# Mutating a nanobody against an ATP synthase subunit

The target is the ATP synthase F1 complex delta/epsilon subunit N-terminal domain-containing protein from the Parcubacteria group.

Target sequence: MKLNIYSLKNVLYHGDATAVNCKTTSGEITVLDHHQPLISVLPKGVIKVTDAEQKDRYFEVASGFLEVRDKNEMRMLVEEQ

Starting nanobody, numbered sequentially along the chain: EVQLVESGGGLVQPGGSLRLSCAASGFTFSDYWMSWVRQAPGKGLEWIGRIVYVGFALYNPSLKSLVTISRDNSKNTLYLQMNSLRAEDTATYYCAREDLDDFDEDLGEESLDYWGQGTTVTVSS

All structures and outcomes here are computed rather than measured, so real binding may differ.

## CDR2 and the target's strands

Is the binder mutation F56I likely to hurt the interaction with the target? Yes, it is predicted to hurt. In CDR2, F56 rests against the target's V41, S63, G64, F65 and L77. The mutant cannot be placed reliably on the target, which suggests that isoleucine, though hydrophobic, cannot cover this patch as a flat ring does.

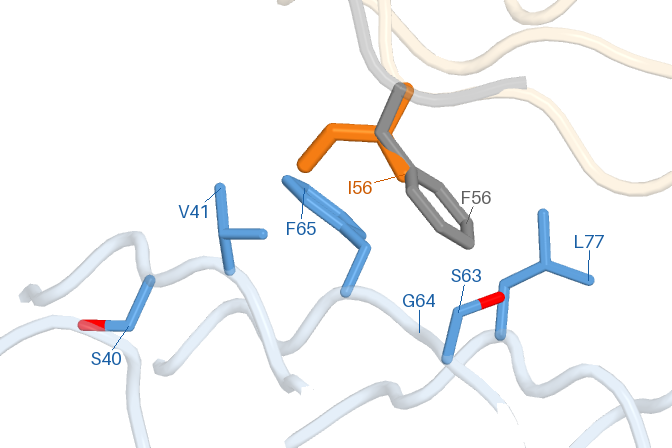
F56I is shown with the old side chain in gray, the new one in orange and target residues, including V41, F65 and L77, in blue. Each close-up shows one of several predicted models, with close polar atoms joined by dashes; some don't hold up in repeat predictions, and the text doesn't count them.

Does V52S confer improved recognition of the target? No, predicted recognition worsens greatly. V52 in CDR2 touches the target's F65, and with serine the binding arrangement becomes uncertain. A small polar side chain is probably a poor partner for that aromatic ring.

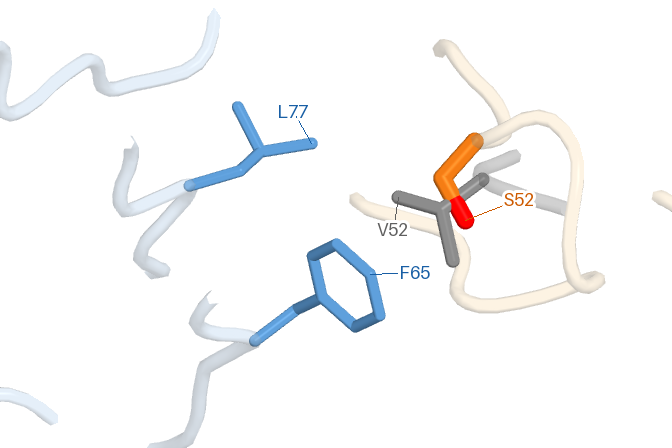
V52S is shown with target residues F65 and L77.

Is binding enhanced by the mutant combining V52L, Y53D and F103G? No, predicted binding is greatly diminished. In the starting design, V52 and Y53 meet the target's F65, and Y53 hydrogen-bonds to its E67 and R75. F103 in CDR3 lies against target residues K2, R69, E73, M74 and R75. No dependable complex emerges for the mutant. Losing the rings or bringing an acid near E67 could be responsible, but the effects cannot be separated.

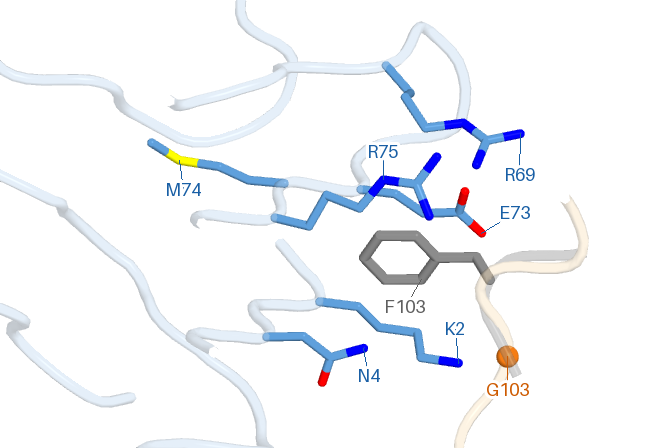
F103G is laid onto the earlier design's pose, near target residues including R69, E73 and R75.

Would R50S with F103V make the binder better? Probably not; it looks worse in the prediction. R50 in CDR2 touches the target's L8 and L77 and hydrogen-bonds to the L8 backbone, whereas serine makes no lasting contact. V103 only grazes the target's K2 and H14, and the binder's F56 loses L77. Both shorter side chains give up contact, so either may contribute.

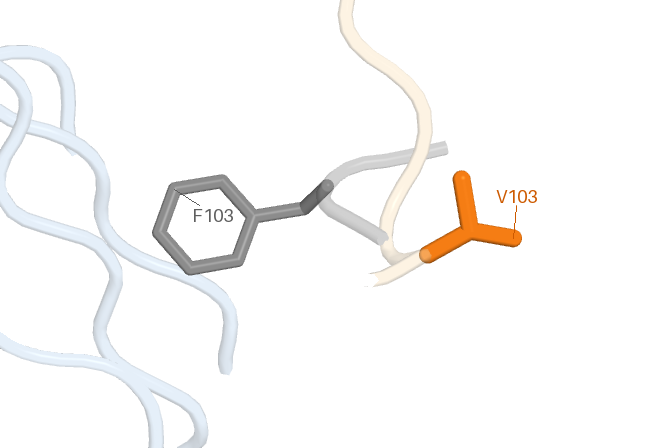
F103V is shown with the old binder laid onto the new pose and no target residue close enough to draw.

Should we expect L58F to hurt the interaction? Yes, the modelled interaction suffers. L58 in CDR2 spans the target's loop residues S7 and L8 and strand residues L77, V78 and E79. Phenylalanine keeps that strand but trades the loop for the target's G64 and F65, while the binder's F56 loses L77. The larger ring may intrude on its neighbor's space.

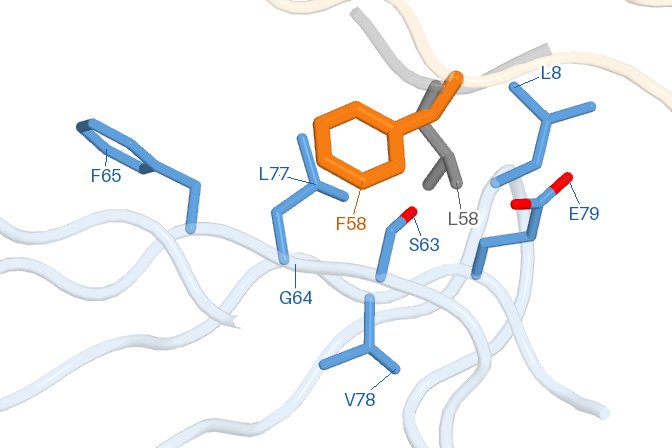
L58F is shown among target residues including L8, F65, L77 and E79.

Does F56K improve recognition of the target? No, recognition is predicted to be far worse. The ring that covers the target's V41, F65 and L77 gives way to a flexible, charged chain, and the mutant's placement is unreliable. Lysine fares worse than isoleucine, plausibly because burying a charge on this largely nonpolar patch is costly. The starting sequence is still the best design so far.

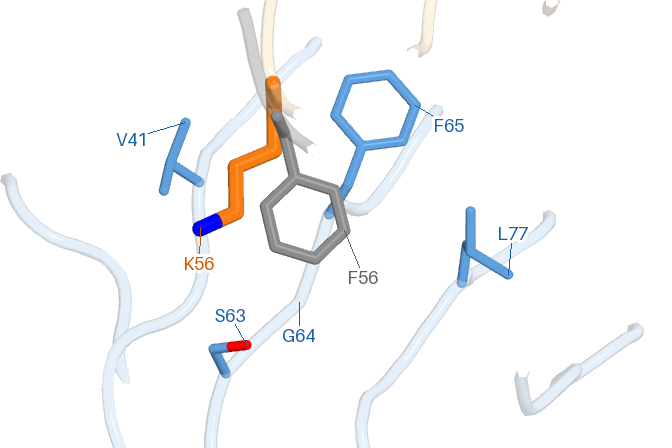
F56K is shown with target residues V41, S63, G64, F65 and L77.

## The CDRs around the target's R75

Is binding enhanced by the W33F mutant? Yes, predicted binding is enhanced, and W33F is carried forward. Both aromatics at this CDR1 position contact the target's F65, R75 and L77. The smaller ring may fit more comfortably, but the unchanged contacts do not explain the gain.

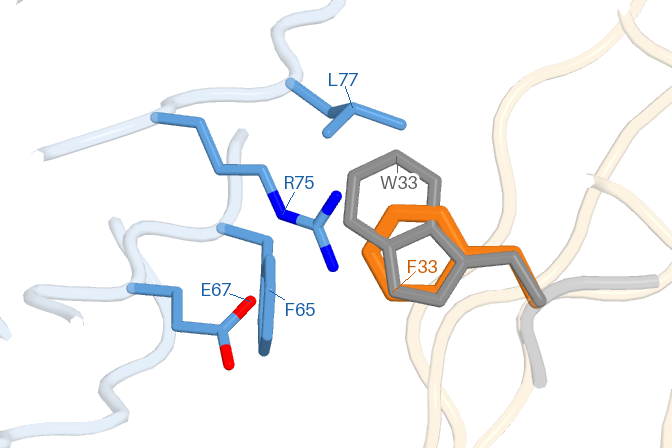
W33F is shown with target residues F65, E67, R75 and L77.

Would E98D make the binder better? Probably, yes: the prediction improves, and E98D joins the best design so far. Neither acid at this CDR3 position touches the target consistently. Nearby, however, the backbones of the binder's L100 and D101 gain hydrogen bonds to the target's R75 and Y6, respectively, and L100 reaches its L77. The binder's W47 and R50 lose contact with the target's K9 and L8, respectively. Shortening the side chain may help indirectly by reshaping CDR3.

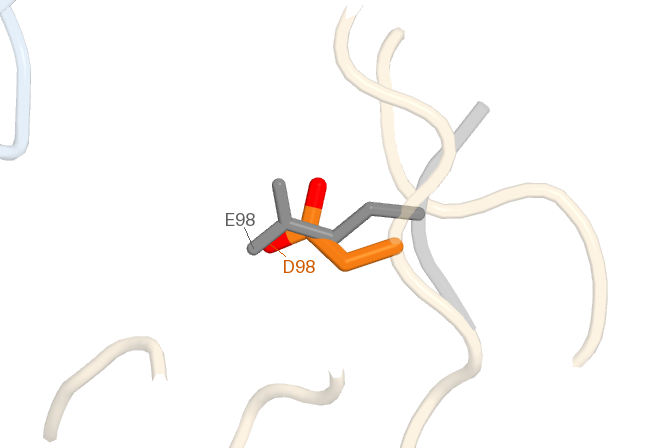
E98D is shown with no target residue close enough to draw.

Is L100Y likely to harm the interaction? Yes, it is expected to, and leucine stays. Both CDR3 residues touch the target's Y6 and L77 and bond through their backbone to R75, against which tyrosine also rests. The binder's F103 gains contact with the target's N-terminal end, but D101 loses its hydrogen bond to target Y6, D102 its salt bridge to target K2, and L58 its contact with target S7. The extra bulk seems to disturb neighboring interactions.

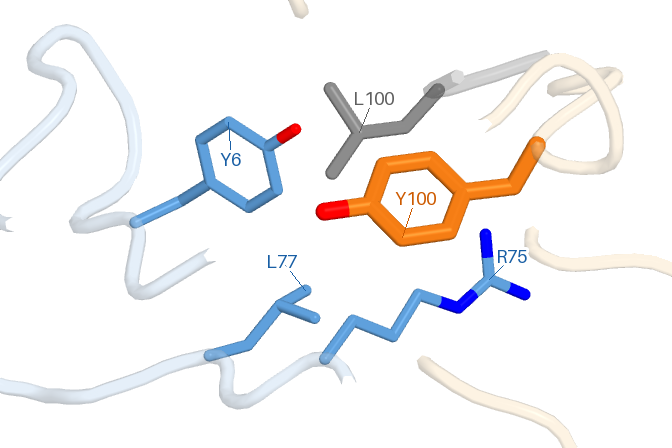
L100Y is shown with target residues Y6, R75 and L77.

Does Y53E confer improved recognition? No, modelled recognition worsens sharply. The CDR2 tyrosine lies against the target's F65 and E67 and hydrogen-bonds to E67 and R75. Glutamate gives this up and puts a negative charge beside E67, so repulsion probably compounds the loss. CDR3 also loses contacts, and the binder's V54 reaching the target's I39 and F65 does not compensate.

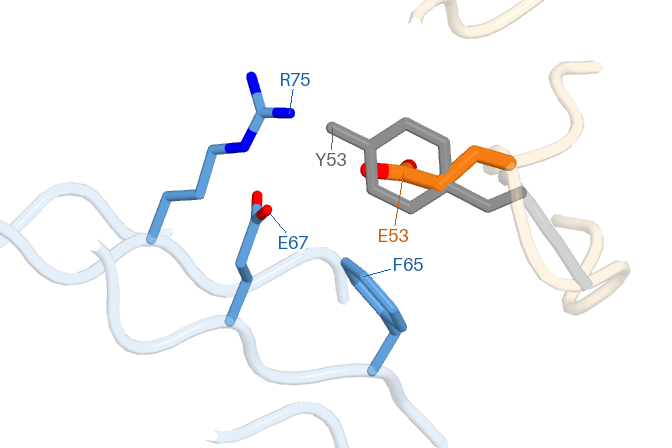
Y53E is shown with target residues F65, E67 and R75.

## CDR3 near the target's Y6

Is binding enhanced by the L107H mutant? No, predicted binding is essentially unaltered, and the mutation is not kept. L107 touches the target's Y6, K9 and V11 and shares a backbone hydrogen bond with K9, while histidine keeps only V11. Other contacts slip too, but the binder's D102 gains contact with the target's N4 and a hydrogen bond to Y6, which may offset the losses.

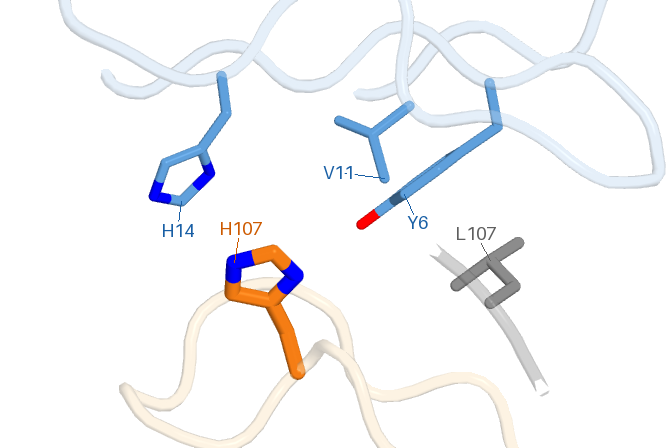
L107H is shown with target residues Y6, V11 and H14, the old binder laid onto the new pose.

Would F103Q, E105G and L107S together make the binder better? Probably, yes: the computed result improves, and all three are kept. Position 103 loses its backbone hydrogen bonds to the target's Y6 and H14, position 105 stays peripheral, and S107 retains only Y6 among leucine's partners. Meanwhile, the binder's D102 swaps a salt bridge with target K2 for one with R69, and hydrogen-bonds to Y6 in place of the binder's D101. A less bulky loop may settle better, though no single mutation can take the credit.

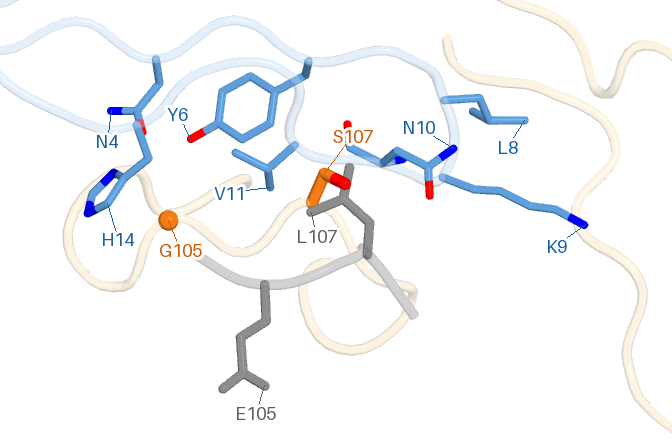
L107S and E105G are shown with target residues including Y6, K9, V11 and H14.

## CDR2 and CDR3 across the target's face

Are Y53F and L58F together likely to hurt the interaction? Yes, the predicted harm is large. Y53F removes the hydroxyl suited to bonding with the target's E67 and R75, while L58F enlarges the side chain between its L8 and L77. The resulting complex is too uncertain to interpret. L58F is unfavorable alone in the starting design, so the hydroxyl need not account for the whole loss.

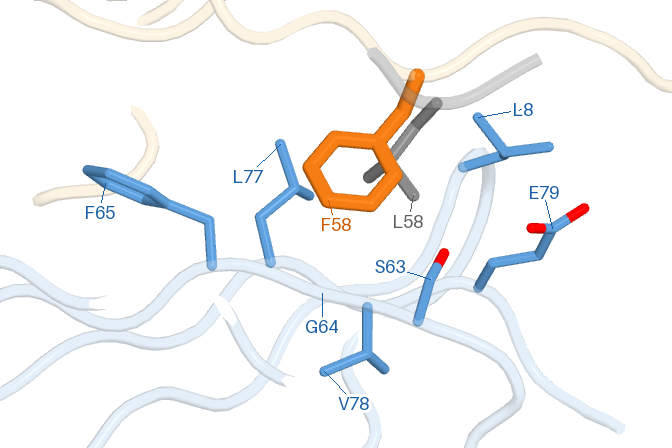
L58F is shown near target residues including L8, G64, F65 and L77.

Does Y53K improve recognition of the target? No, predicted recognition worsens. Lysine forms a salt bridge with the target's E67, but also approaches its positively charged R75 and loses tyrosine's contacts with I39 and F65. With opposite charges side by side, this site appears to suit a neutral hydroxyl that can bond to both.

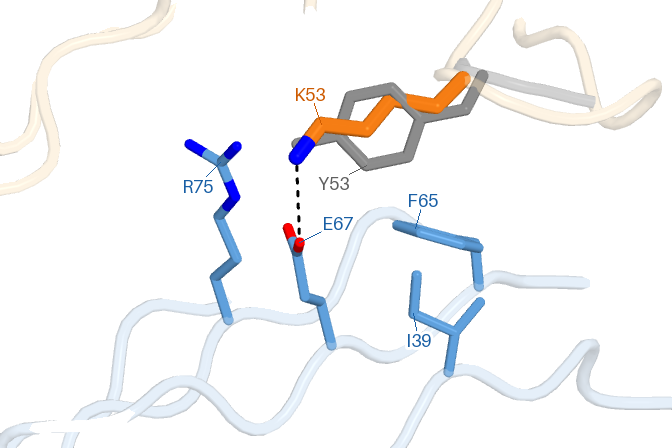
Y53K is shown with target residues I39, F65, E67 and R75.

Is binding enhanced by the mutant with Y53N and D106Y? No, it is expected to diminish. Asparagine is polar but apparently too short to maintain any of tyrosine's contacts. Position 106 in CDR3 only brushes the target's Y6 and V11 either way. The contacts point toward Y53N as the cause, although it is not tested alone.

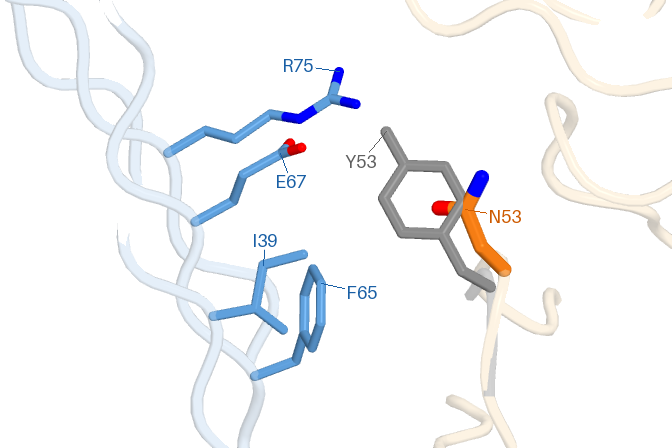
Y53N is shown with target residues I39, F65, E67 and R75.

Would L58Q with Q103Y make the binder better? Probably not; it looks far worse in the prediction. Q58 merely skims the target's S7, L8, L77 and V78, where leucine sits snugly. Y103 gains contact with target Y6 and hydrogen bonds to the S7 and L8 backbone, but the binder shifts and its D102 loses the target's Y6 and R69. The new bonds apparently cannot make up for what is lost.

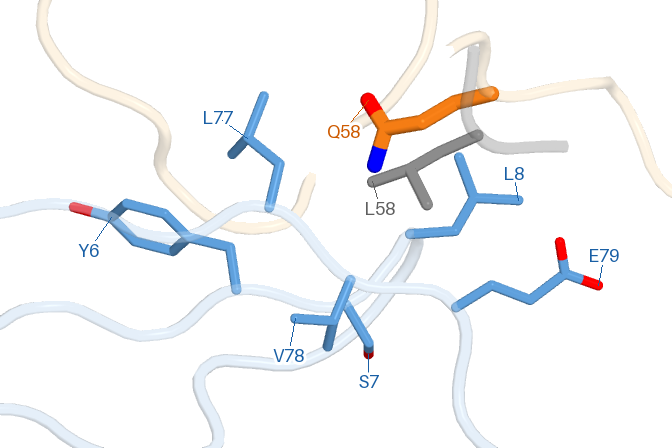
L58Q is shown with target residues including S7, L8, L77 and V78.

Does Q103N confer improved recognition? No, computed recognition is about the same, so glutamine stays. Q103 only grazes the target's H14 and E73, and the shorter amide has no persistent partner. The binder's D102 loses some contact with target Y6 and R75, but position 103 itself seems to have little to lose.

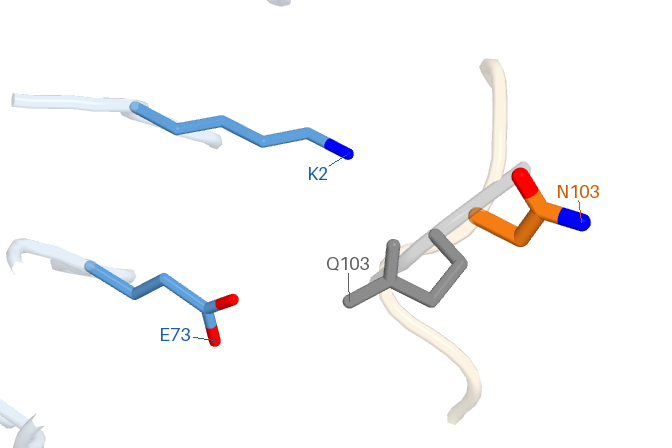
Q103N is shown with target residues K2 and E73.

Is binding enhanced by the mutant with D106S and E109L? Yes, it is predicted to be, and both are carried forward. Before and after, position 106 lightly touches the target's Y6 and V11, while 109 has no stable contact. The binder's S107 gains a hydrogen bond to the target's L8 backbone, although its D102 rests less on target Y6 and nears the like-charged E73. Removing these acids may alter how CDR3 sits, but the contacts do not clearly explain the gain.

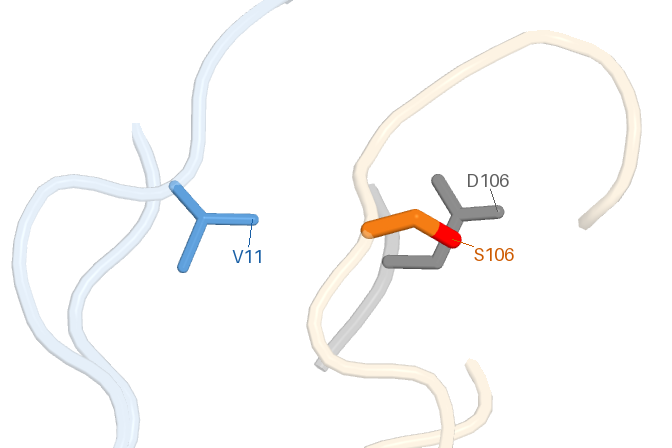
D106S is shown with target residue V11.

Are Y53F, Q103F and G105V together likely to hurt the interaction? Yes, the modelled interaction suffers, and none is kept. F53 still meets the target's F65 but cannot hydrogen-bond to E67 and R75. F103 finds no regular partner, V105 only brushes target V11, and the binder's S107 loses its hold on target Y6 and L8. The missing hydroxyl is a plausible cause, though CDR3 may share the blame.

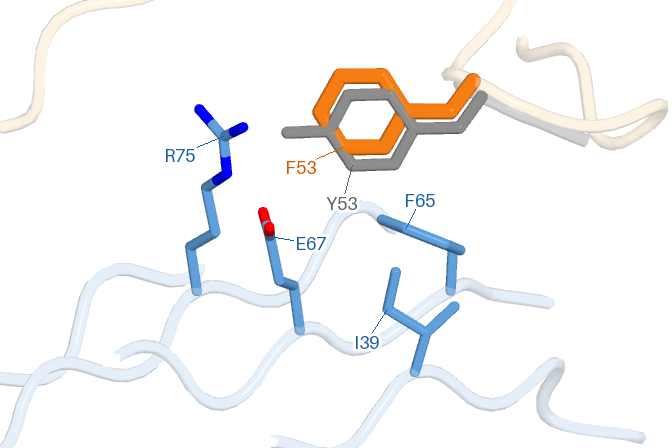
Y53F is shown with target residues I39, F65, E67 and R75.

## The whole interface

The best design overall carries W33F, E98D, F103Q, E105G, D106S, L107S and E109L. It is predicted to be far better than the start, with a confidently modelled interface.

Final sequence: EVQLVESGGGLVQPGGSLRLSCAASGFTFSDYFMSWVRQAPGKGLEWIGRIVYVGFALYNPSLKSLVTISRDNSKNTLYLQMNSLRAEDTATYYCARDDLDDQDGSSGLESLDYWGQGTTVTVSS

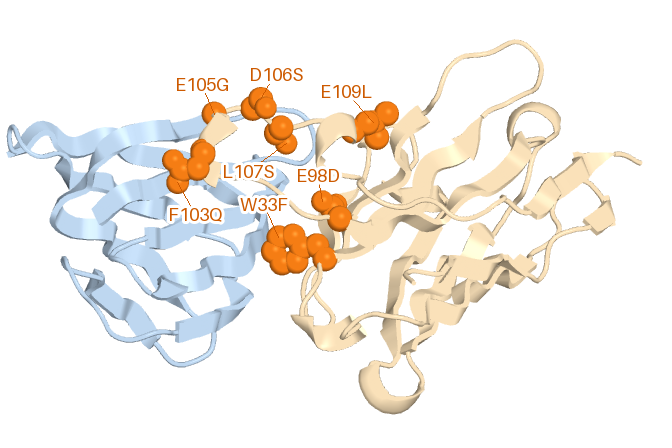
The final complex is shown with the target in pale blue, the binder in pale orange and side chains that differ from the start as orange spheres.

The predictions favor a binder that covers the target's F65, L77 and L8 with well-fitted hydrophobic side chains: phenylalanine at 33 and 56, valine at 52 and leucine at 58. They favor tyrosine at 53, whose ring meets target F65 while its hydroxyl can bond to E67 and R75. From the framework, W47 touches target L8 and K64 pairs with target E79.

In CDR3, the favored design has a short acid at 98, leucine at 100 against target Y6, and an aspartate at 102 that bonds to target Y6, R69 and R75. Further along, it has smaller residues and fewer acids, including a serine at 107 that bonds to the target's L8 backbone, although these gains come only in combinations.

The predictions disfavor charge at binder positions 53 and 56, losing the ring at 56, a small polar residue at 52, extra bulk at 58 or 100, and probably a polar residue at 58.